A nanobody against ribosomal protein L23a

The target is ribosomal protein L23a from Boreoeutheria, a component of the large ribosomal subunit. The sequence used here may be just one domain of it.

Target sequence: MKKIEDNNTLVFIVDVKANKHQIKQTVKKLYDIDVAKVNTLIRPDGEKKAYVQLAPDYDALDVANKIGII

Starting nanobody (VHH, 125 residues): QVQLQESGGGLVQAGGSLRLSCAASGRTIDDLVIGWFRKAPGKEREFVAAIIVASDLAYYADSVKGRFAFSRDNAKNTVYLQMNSLKPEDTAVYYCVALLLVITDSGLPKVKKYWGQGTQVTVSS

This is the structural model for those sequences.
């Protein structure tokens, strides 16, 4: 059953050398979640951010559990 | 690296409202997952609510759904928790927590947690 979630997107701080494919595989492996899309942004200070959009059928509470909020 | 300052606690009668604030410094709240936990005397700390700030995606414990709601003020780098229809069982010290999700160059995942000092909420019957 789908949850209605706006953007269902996590933000990660990543190494500037990491590409979208590496980030996607790491998140899948680490958190056992399906990743729909990864976008990256490098800030002027050199820090790289990854916006990791999850598959739309994920349960919001399950995601909160997997990242350790609960 | 991230510092949190809670405010907005106090004494309120049952049925009343309070708005808790979690002001962050050191990093934009858009990089963070912000959560609230509460600790009552003689009880274990329990999850109250959390928000993935960048996506405006919020989660609430069943005990507070429909009564508590997140909002934000980007200019103040602050997340708010509006608490309505308060009950005596909501009495606790409320702690704000920030999570920063990191993947290092060695590919190791890290979740950095930053805690506030807590703000007391007391709901009288």
């Amino acid at each position: 059953m789908k949850k209605i979630e706006d953007n269902n997107t996590l933000v990660f701080i990543v190494d500037v050398k990491a590409n979208k494919h590496q980030i996607k595989q790491t998140v899948k492996k680490l958190y056992d979640i399906d990743v729909a899309k990864v976008n990256t942004l490098i800030r002027p200070d050199g820090e790289k951010k990854a916006y990791v959009q999850l598959a739309p059928d994920y349960d919001a509470l399950d995601v909160a559990n997997k990242i350790g909020i609960i | 690296q991230v510092q949190l300052q809670e405010s907005g606690g106090g004494l309120v009668q049952a049925g009343g409202s309070l708005r808790l604030s979690c002001a962050a410094s050191g990093r934009t709240i858009d990089d963070l997952v912000i959560g609230w936990f509460r600790k009552a005397p003689g009880k274990e700390r329990e999850f109250v609510a959390a928000i993935i700030v960048a996506s405006d995606l919020a989660y609430y414990a069943d005990s507070v759904k429909g009564r508590f709601a997140f909002s934000r003020d980007n200019a103040k780098n602050t997340v708010y928790l509006q608490m309505n229809s308060l009950k005596p069982e909501d009495t606790a010290v409320y702690y704000c927590v920030a999570l920063l999700l990191v993947i290092t160059d060695s590919g190791l995942p890290k979740v950095k947690k930053y805690w506030g000092q807590g703000t007391q909420v007391t709901v009288s019957s």

Numbering runs sequentially along each chain and follows no antibody scheme. The site on the target includes a strand from T9 to V14, a helix face from Q22 to Y31, the charged residues R43, E47 and K49, and a largely nonpolar surface from A60 to I70. All structures and changes in binding here are computed, and none has been checked by experiment. Each round mutates the parent sequence, meaning the best nanobody so far.

Problem: Is the variant with V33R, S55R and G107Y a weaker or stronger partner for the target?

Solution: Weaker, by prediction, so the parent sequence stays. In CDR1, R33 trades a nonpolar contact with target I69 for a hydrogen bond to target N65. In CDR2, R55 loses the hydrogen bond to the target T9 backbone and meets target Y51. In CDR3, Y107 reaches target A18 and Q22. Lost packing on target L10 and I69 may outweigh these additions.

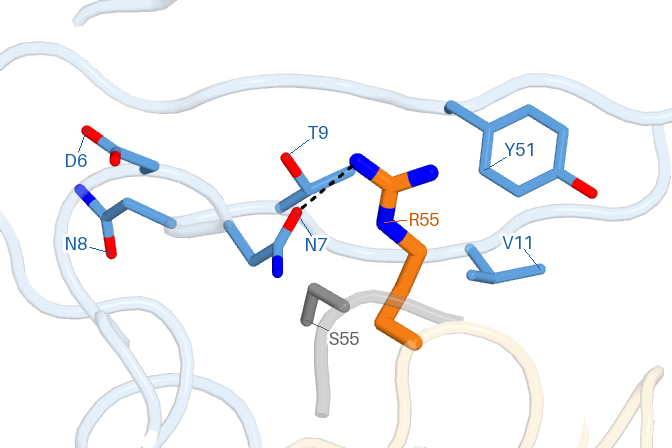
S55R near target N8, T9 and Y51, with the old side chain gray, the new one orange and target residues blue. Dashes in these pictures mark polar contacts in a single prediction; some don't hold up in repeat predictions, and the text doesn't count them.

Problem: What does S55G do to the interaction with the target?

Solution: Nothing notable; the modelled interaction holds, and the mutation is not kept. Glycine gives up the hydrogen bond to the target T9 backbone, while binder L57 picks up target Y58. That bond may be worth little, or the new contact may offset it.

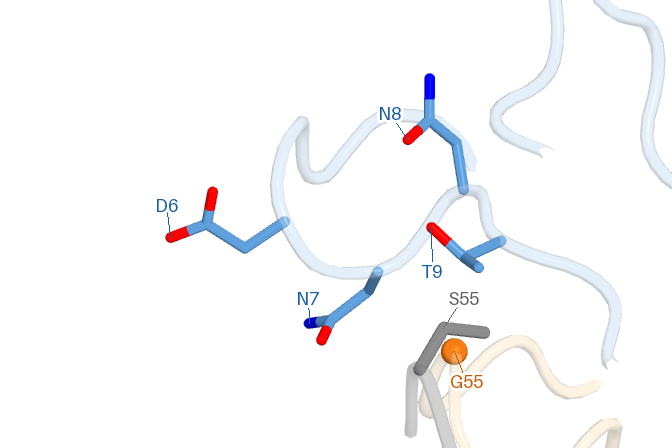
S55G beside target D6, N7, N8 and T9.

Problem: Is the effect of R27Y on affinity positive, negative or null?

Solution: About null, as computed, and R27 stays. This CDR1 arginine forms a salt bridge with target E47 but sits near the like charge of target R43. Tyrosine hydrogen-bonds to the first, rests against the second and keeps contact with target I13. Removing an attraction and a repulsion together may be an even trade.

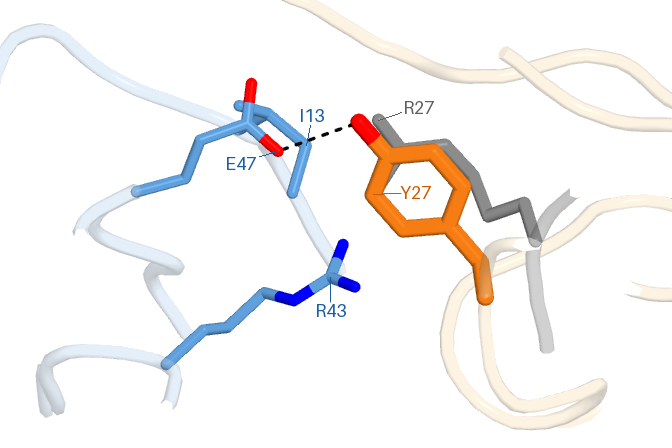
R27Y with target I13, R43 and E47.

Problem: Is the variant with R27Y, D31L, L100I and D105S better, worse or the same as the parent sequence for binding?

Solution: Far worse in the prediction, and it is dropped. The variant cannot be placed reliably on the target, so its contacts are unknown. In the parent sequence, D31 in CDR1 forms salt bridges with target R43 and K49, while L100 and D105 in CDR3 touch target I13 and D15. Leucine cannot make those salt bridges, which is one plausible cause.

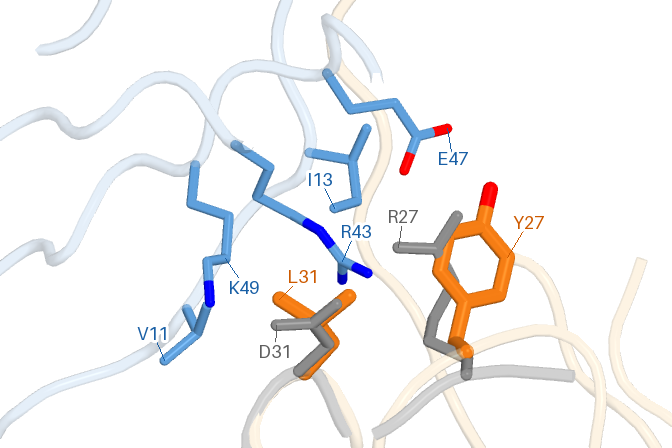
D31L and R27Y near target I13, R43, E47 and K49.

Problem: Do L57F, L101F, T104R and V111I together bring a gain in affinity?

Solution: No, predicted affinity is about unchanged, and none is kept. F57 in CDR2 adds target D59 and A60 to its contacts. In CDR3, F101 exchanges target L10 for I67 while preserving its backbone hydrogen bonding to target I13. I111 also meets target I67, and R104 stays peripheral. The added bulk seems tolerated without net benefit.

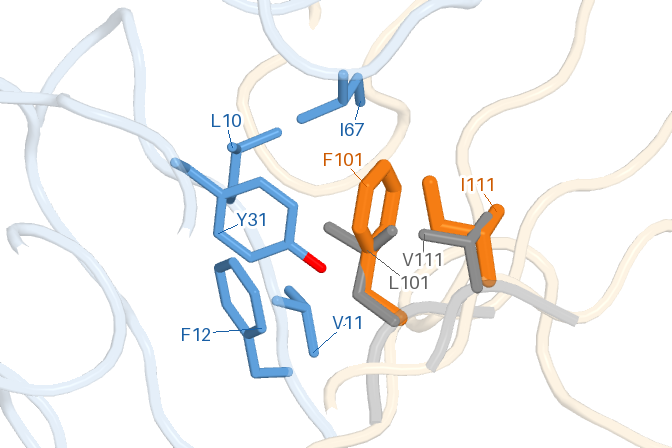
L101F and V111I among target L10, F12, Y31 and I67.

Problem: Do T28A, Y59R, V102Y and I103T make a weaker or stronger partner?

Solution: Apparently neither, in the model, so the parent sequence stands. R59 in CDR2 gains salt bridges with target D59 and D62, and Y102 in CDR3 settles against target I13. The smaller, polar T103 loses isoleucine's contacts with target F12 and T26. Binder position 28 is hardly involved either way. Gains and losses may cancel.

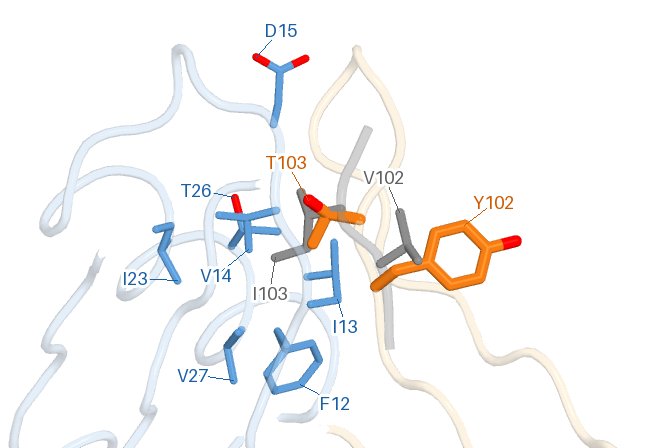
I103T and V102Y near target F12, I13, V14 and T26.

Problem: What does V111E do to the interaction?

Solution: It tightens the predicted interaction and enters the parent sequence. Valine at this CDR3 position only grazes target Y31 and I67. Glutamate lies against target Y31 and hydrogen-bonds to it, and binder L99 gains contact with target I67. A longer side chain ending in a hydrogen-bond acceptor probably suits the tyrosine's ring and hydroxyl.

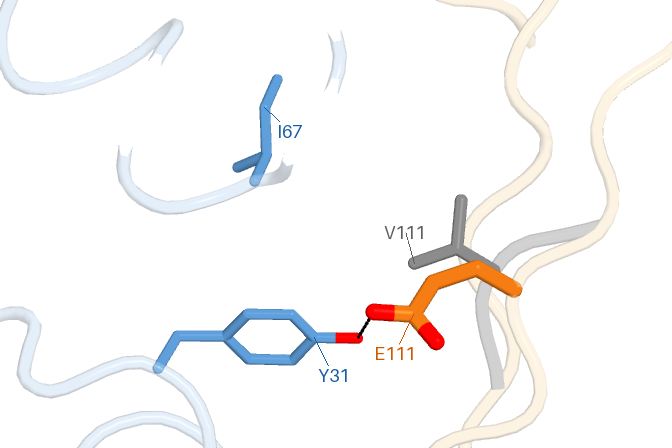
V111E with target Y31 and I67.

Problem: Is the joint effect of L57R, L100H, L108A and P109G on affinity positive, negative or null?

Solution: Strongly negative, as modelled, and the set is discarded. R57 hydrogen-bonds to target N8 but leaves target A60. In CDR3, H100 and G109 only brush target I13 and L30, where leucine and proline sit firmly, and position 108 remains marginal. The hydrogen bond from binder E111 to target Y31 also disappears. Thinner nonpolar packing along CDR3 is a likely contributor.

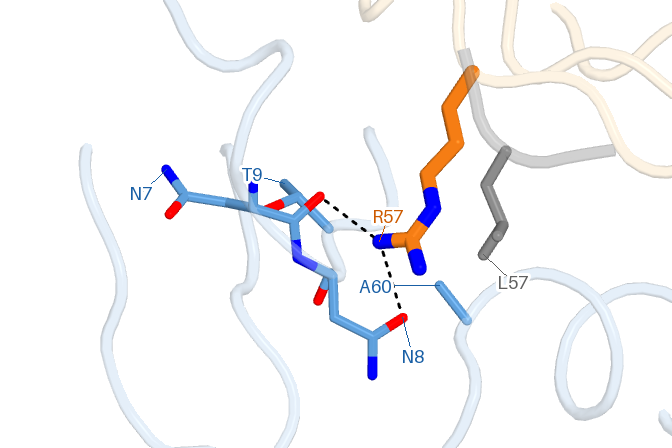
L57R near target N7, N8, T9 and A60.

Problem: With D31E, L57Y, L100W and G107Q, is binding better, worse or the same?

Solution: It is predicted to be far worse, so nothing carries forward. No dependable bound arrangement emerges to explain why. Glutamate keeps the charge that pairs binder D31 with target K49 but lengthens the side chain, and tryptophan puts a large ring where L100 meets target I13. Either could spoil the fit, as could the other two mutations.

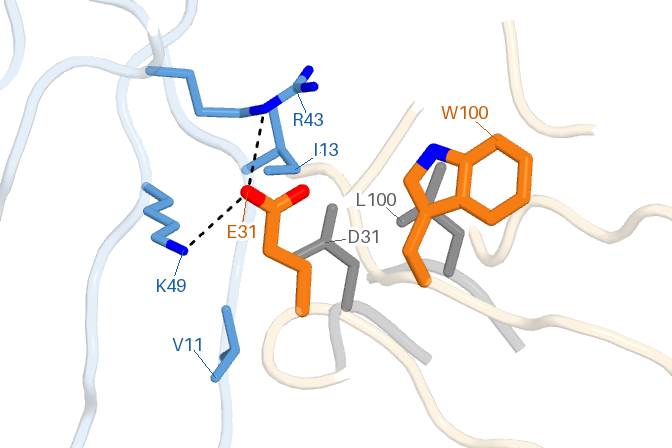
D31E and L100W near target V11, I13, R43 and K49.

Problem: Are A58V, L100P and P109S a gain-of-affinity combination?

Solution: No, they reduce computed affinity and are set aside. P100 loses steady contact with target I13, and S109 scarcely reaches target L30. V58 in CDR2 adds only a glancing touch on target A60. Besides removing nonpolar contact, proline might distort the backbone next to binder L101, which pairs with the target strand.

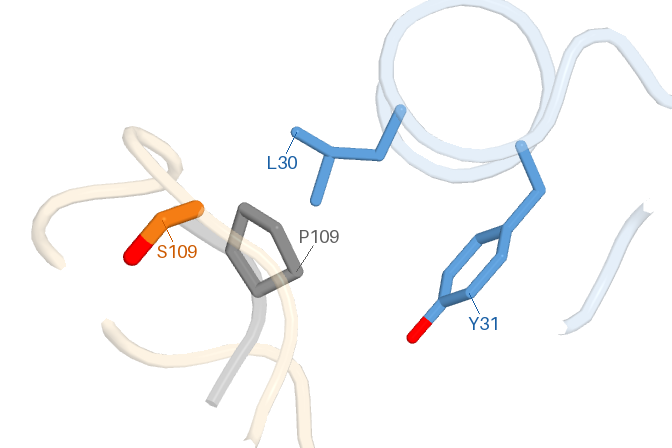
P109S beside target L30 and Y31.

Problem: Is the variant with L99V, G107L and P109I a weaker or stronger partner?

Solution: Much stronger, by prediction, and it becomes the parent sequence. Where proline meets only target L30, I109 nestles against target F12, T26, V27, L30 and Y31. L107 gains target Q22, and binder I103 gains target I23, while V99 keeps target I69 but releases I67. Filling the nonpolar space between the target's strand and helix looks like the main benefit, although these CDR3 mutations are not tested separately.

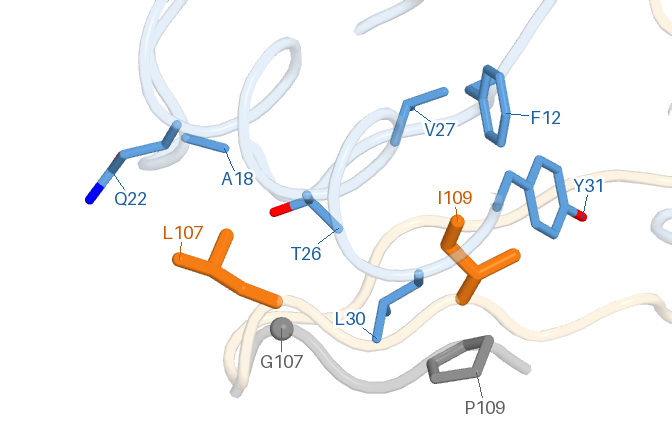
P109I and G107L among target F12, Q22, T26, V27, L30 and Y31.

Problem: What does G35I do to the interaction with the target?

Solution: It loosens the modelled interaction, so glycine stays. Isoleucine at this CDR1 position makes fuller contact with target I69, while binder E111 stops resting against target Y31. The contacts do not clearly explain the loss; the larger side chain may crowd the nanobody's own structure.

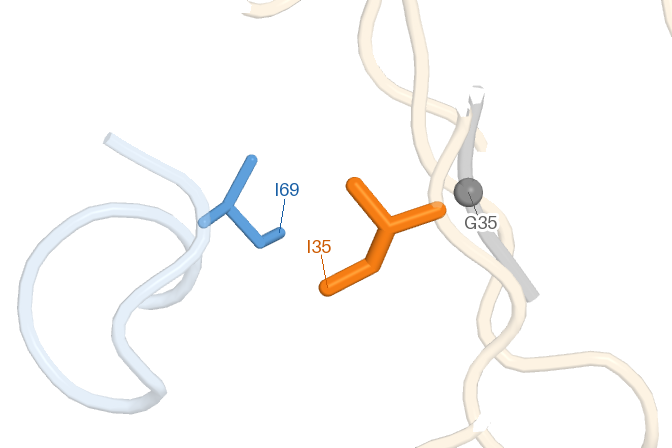
G35I next to target I69.

Problem: Is the effect of D31F, Y59M, V102W and D105R on affinity positive, negative or null?

Solution: Strongly negative in the computation, and all are dropped. F31 touches target K49 but cannot form aspartate's salt bridges with target R43 and K49. R105 replaces one like-charge pairing, with target D15, by another, with target K17. M59 spreads over target A60, L61 and A64, and W102 meets target I13, but this extra packing apparently cannot make up for the losses.

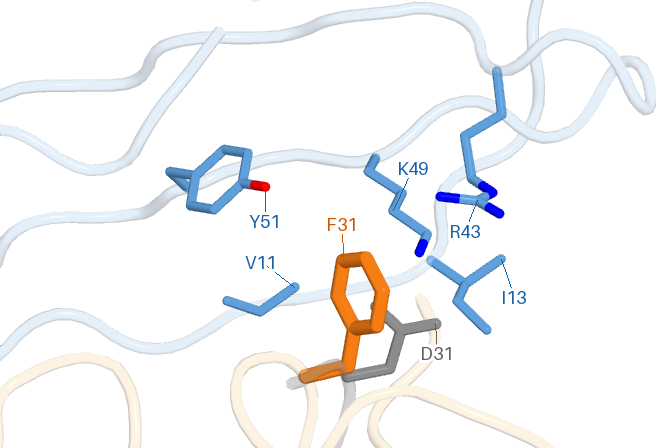
D31F near target V11, R43, K49 and Y51.

Problem: Does the K113F variant bind better, worse or the same as the parent sequence?

Solution: About the same, as predicted, and it is not adopted in this round. Lysine at this CDR3 position hydrogen-bonds to the backbone of target G68, whereas phenylalanine leans on target I69. A polar contact seems to be exchanged for a nonpolar one of similar worth.

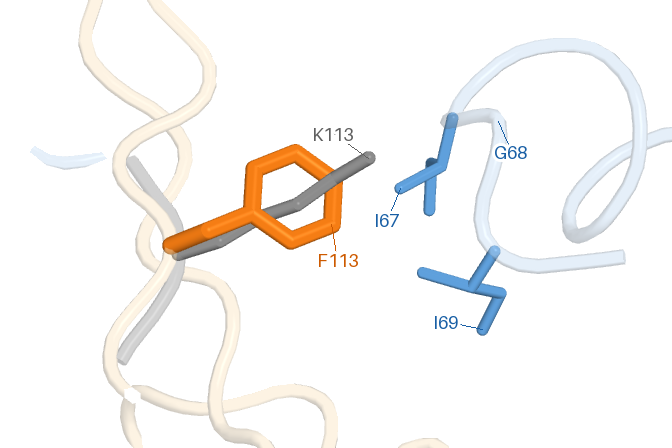
K113F with target I67, G68 and I69.

Problem: Do D30E, V33I, A58T and K113F together raise affinity?

Solution: Yes, predicted affinity improves, and all four join the parent sequence. F113 now lies along target I67, G68 and I69, and I33 contacts target I69 where valine contacts I67. E30 and T58 only skim the target. Binder A50 gains target I70, and binder L57 gains target N7 and L61. Broader coverage of the target's nonpolar end may explain the gain. Since K113F alone is neutral, at least one of its companions appears necessary.

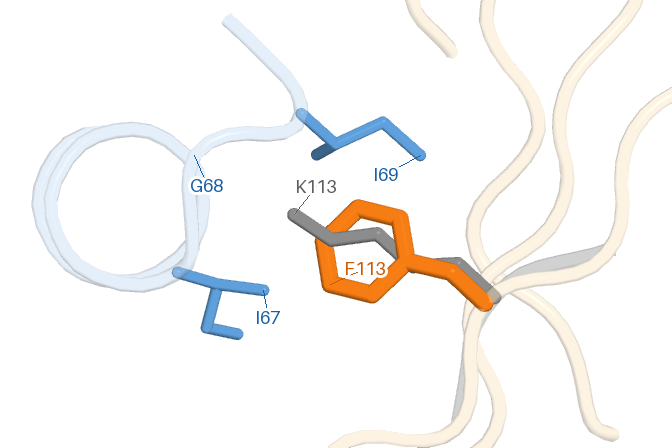
K113F alongside target I67, G68 and I69.

Problem: Do D31P, S55A, Y59G and I109V make a weaker or stronger partner?

Solution: Much weaker, the model indicates, so the parent sequence stays. P31 loses the salt bridges to target R43 and K49, although binder E30 picks up the latter. A55 loses the hydrogen bond to target T9, and G59 gives up packing against target L61 and I70. V109 retains only target L30. With so much removed at once, no single mutation can be blamed.

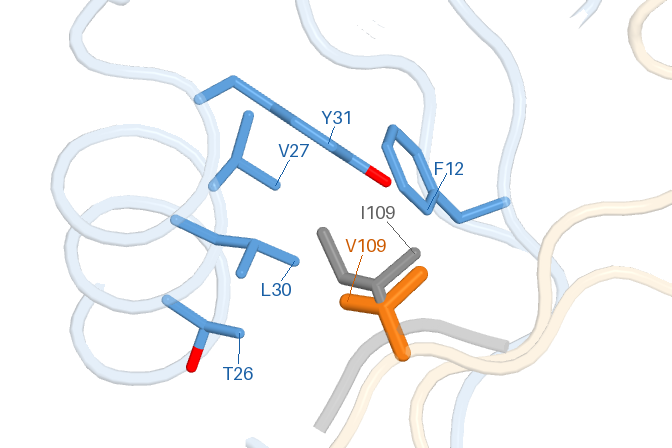
I109V near target F12, T26, V27, L30 and Y31.

Problem: What do I33V, L107G, I109V and E111T do to the interaction?

Solution: They greatly loosen the predicted interaction and are not kept. V33 still reaches target I69, but G107 loses target Q22, V109 loses target F12, T26 and V27, and T111 makes no hydrogen bond to target Y31. Shortening these CDR3 side chains together probably undoes much of the hold on the helix.

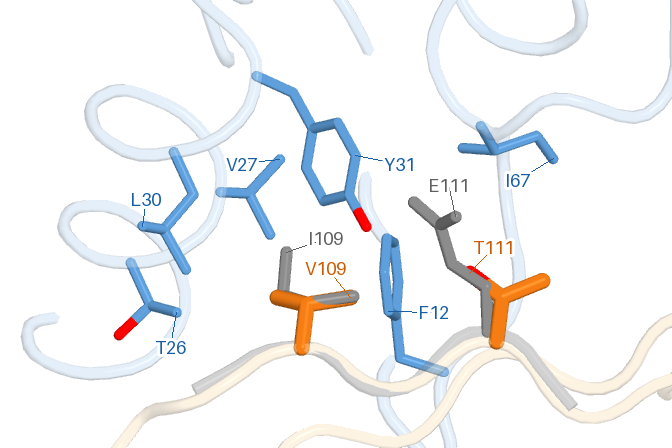
I109V and E111T among target F12, T26, V27, L30, Y31 and I67.

Problem: Is the effect of I52R on affinity positive, negative or null?

Solution: Strongly negative, as computed, and I52 stays. This CDR2 isoleucine sits against target L10, A60 and L61. Arginine keeps the first and hydrogen-bonds to target N8, but leaves the other two. Binder A50 and Y59 also lose target I70, and binder L57 loses target L61. A long, charged side chain seems to disrupt this nonpolar cluster.

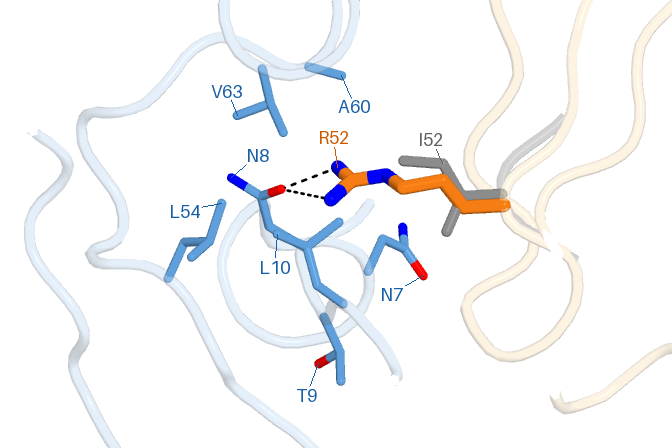
I52R near target N8, L10, A60 and V63.

Problem: Is the I109Y variant better, worse or the same as the parent sequence for binding?

Solution: Far worse, by prediction, so isoleucine is retained. Tyrosine has no lasting contact with the target, in place of isoleucine's fit against target F12 and the helix. Binder I103 loses target I23, V99 loses target I67, and A50 loses target I70. The ring is probably too large for the space.

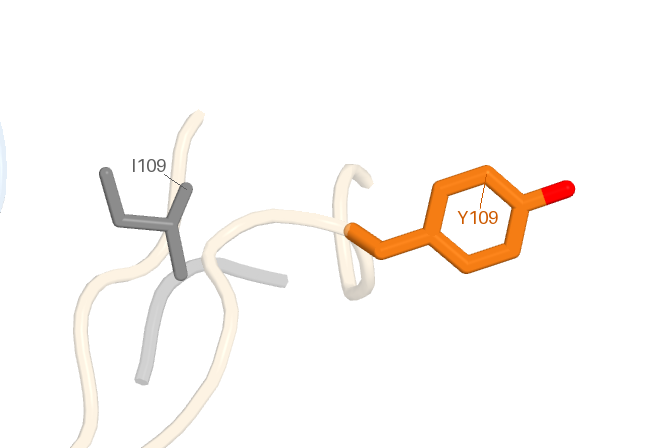
I109Y, with the old binder laid onto the new pose.

The best design overall comes from round 15 and carries D30E, V33I, A58T, L99V, G107L, P109I, V111E and K113F. It is predicted to bind far better than the starting nanobody, and its interface is modelled with confidence.

Final sequence: QVQLQESGGGLVQAGGSLRLSCAASGRTIEDLIIGWFRKAPGKEREFVAAIIVASDLTYYADSVKGRFAFSRDNAKNTVYLQMNSLKPEDTAVYYCVAVLLVITDSLLIKEKFYWGQGTQVTVSS

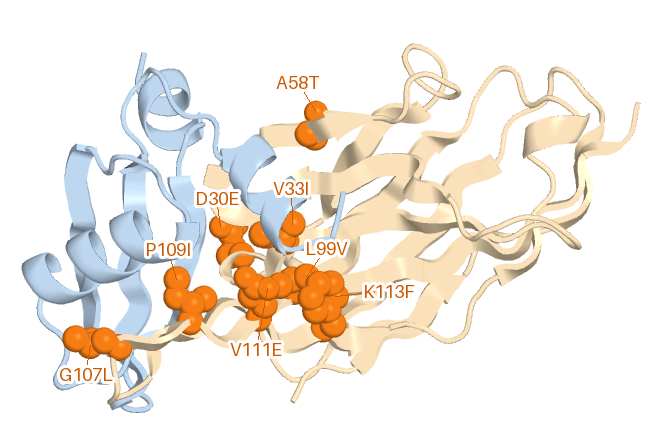
The whole final complex, with the target pale blue, the binder pale orange and side chains that differ from the start as orange spheres.

The predictions favor a CDR3 that pairs with the target strand and covers the neighboring helix. Binder L101 and I103 supply backbone hydrogen bonds to target I13 and, for I103, D15, while their side chains meet target F12. Isoleucine is the preferred residue at binder position 109: tyrosine alone is very costly, and variants with smaller replacements fare poorly, though always alongside other mutations. Glutamate at 111, hydrogen-bonded to target Y31, gives the only gain shown by a single mutation, and L107 extends the contact to target Q22.

The predictions also favor nonpolar or aromatic side chains at binder positions 33, 52, 99 and 113, facing target L10, A60, L61 and I67 to I69, with framework F37 and F47 helping to cover the target's end. Binder D31, paired with target R43 and K49, and binder L100, against target I13, look worth preserving, since every variant that changes either loses predicted affinity, although neither is changed alone. Binder positions 27 and 55 tolerate tyrosine and glycine, respectively. The changes to avoid are arginine at 52, isoleucine at 35, tyrosine at 109, and trimming several helix-facing CDR3 side chains at once.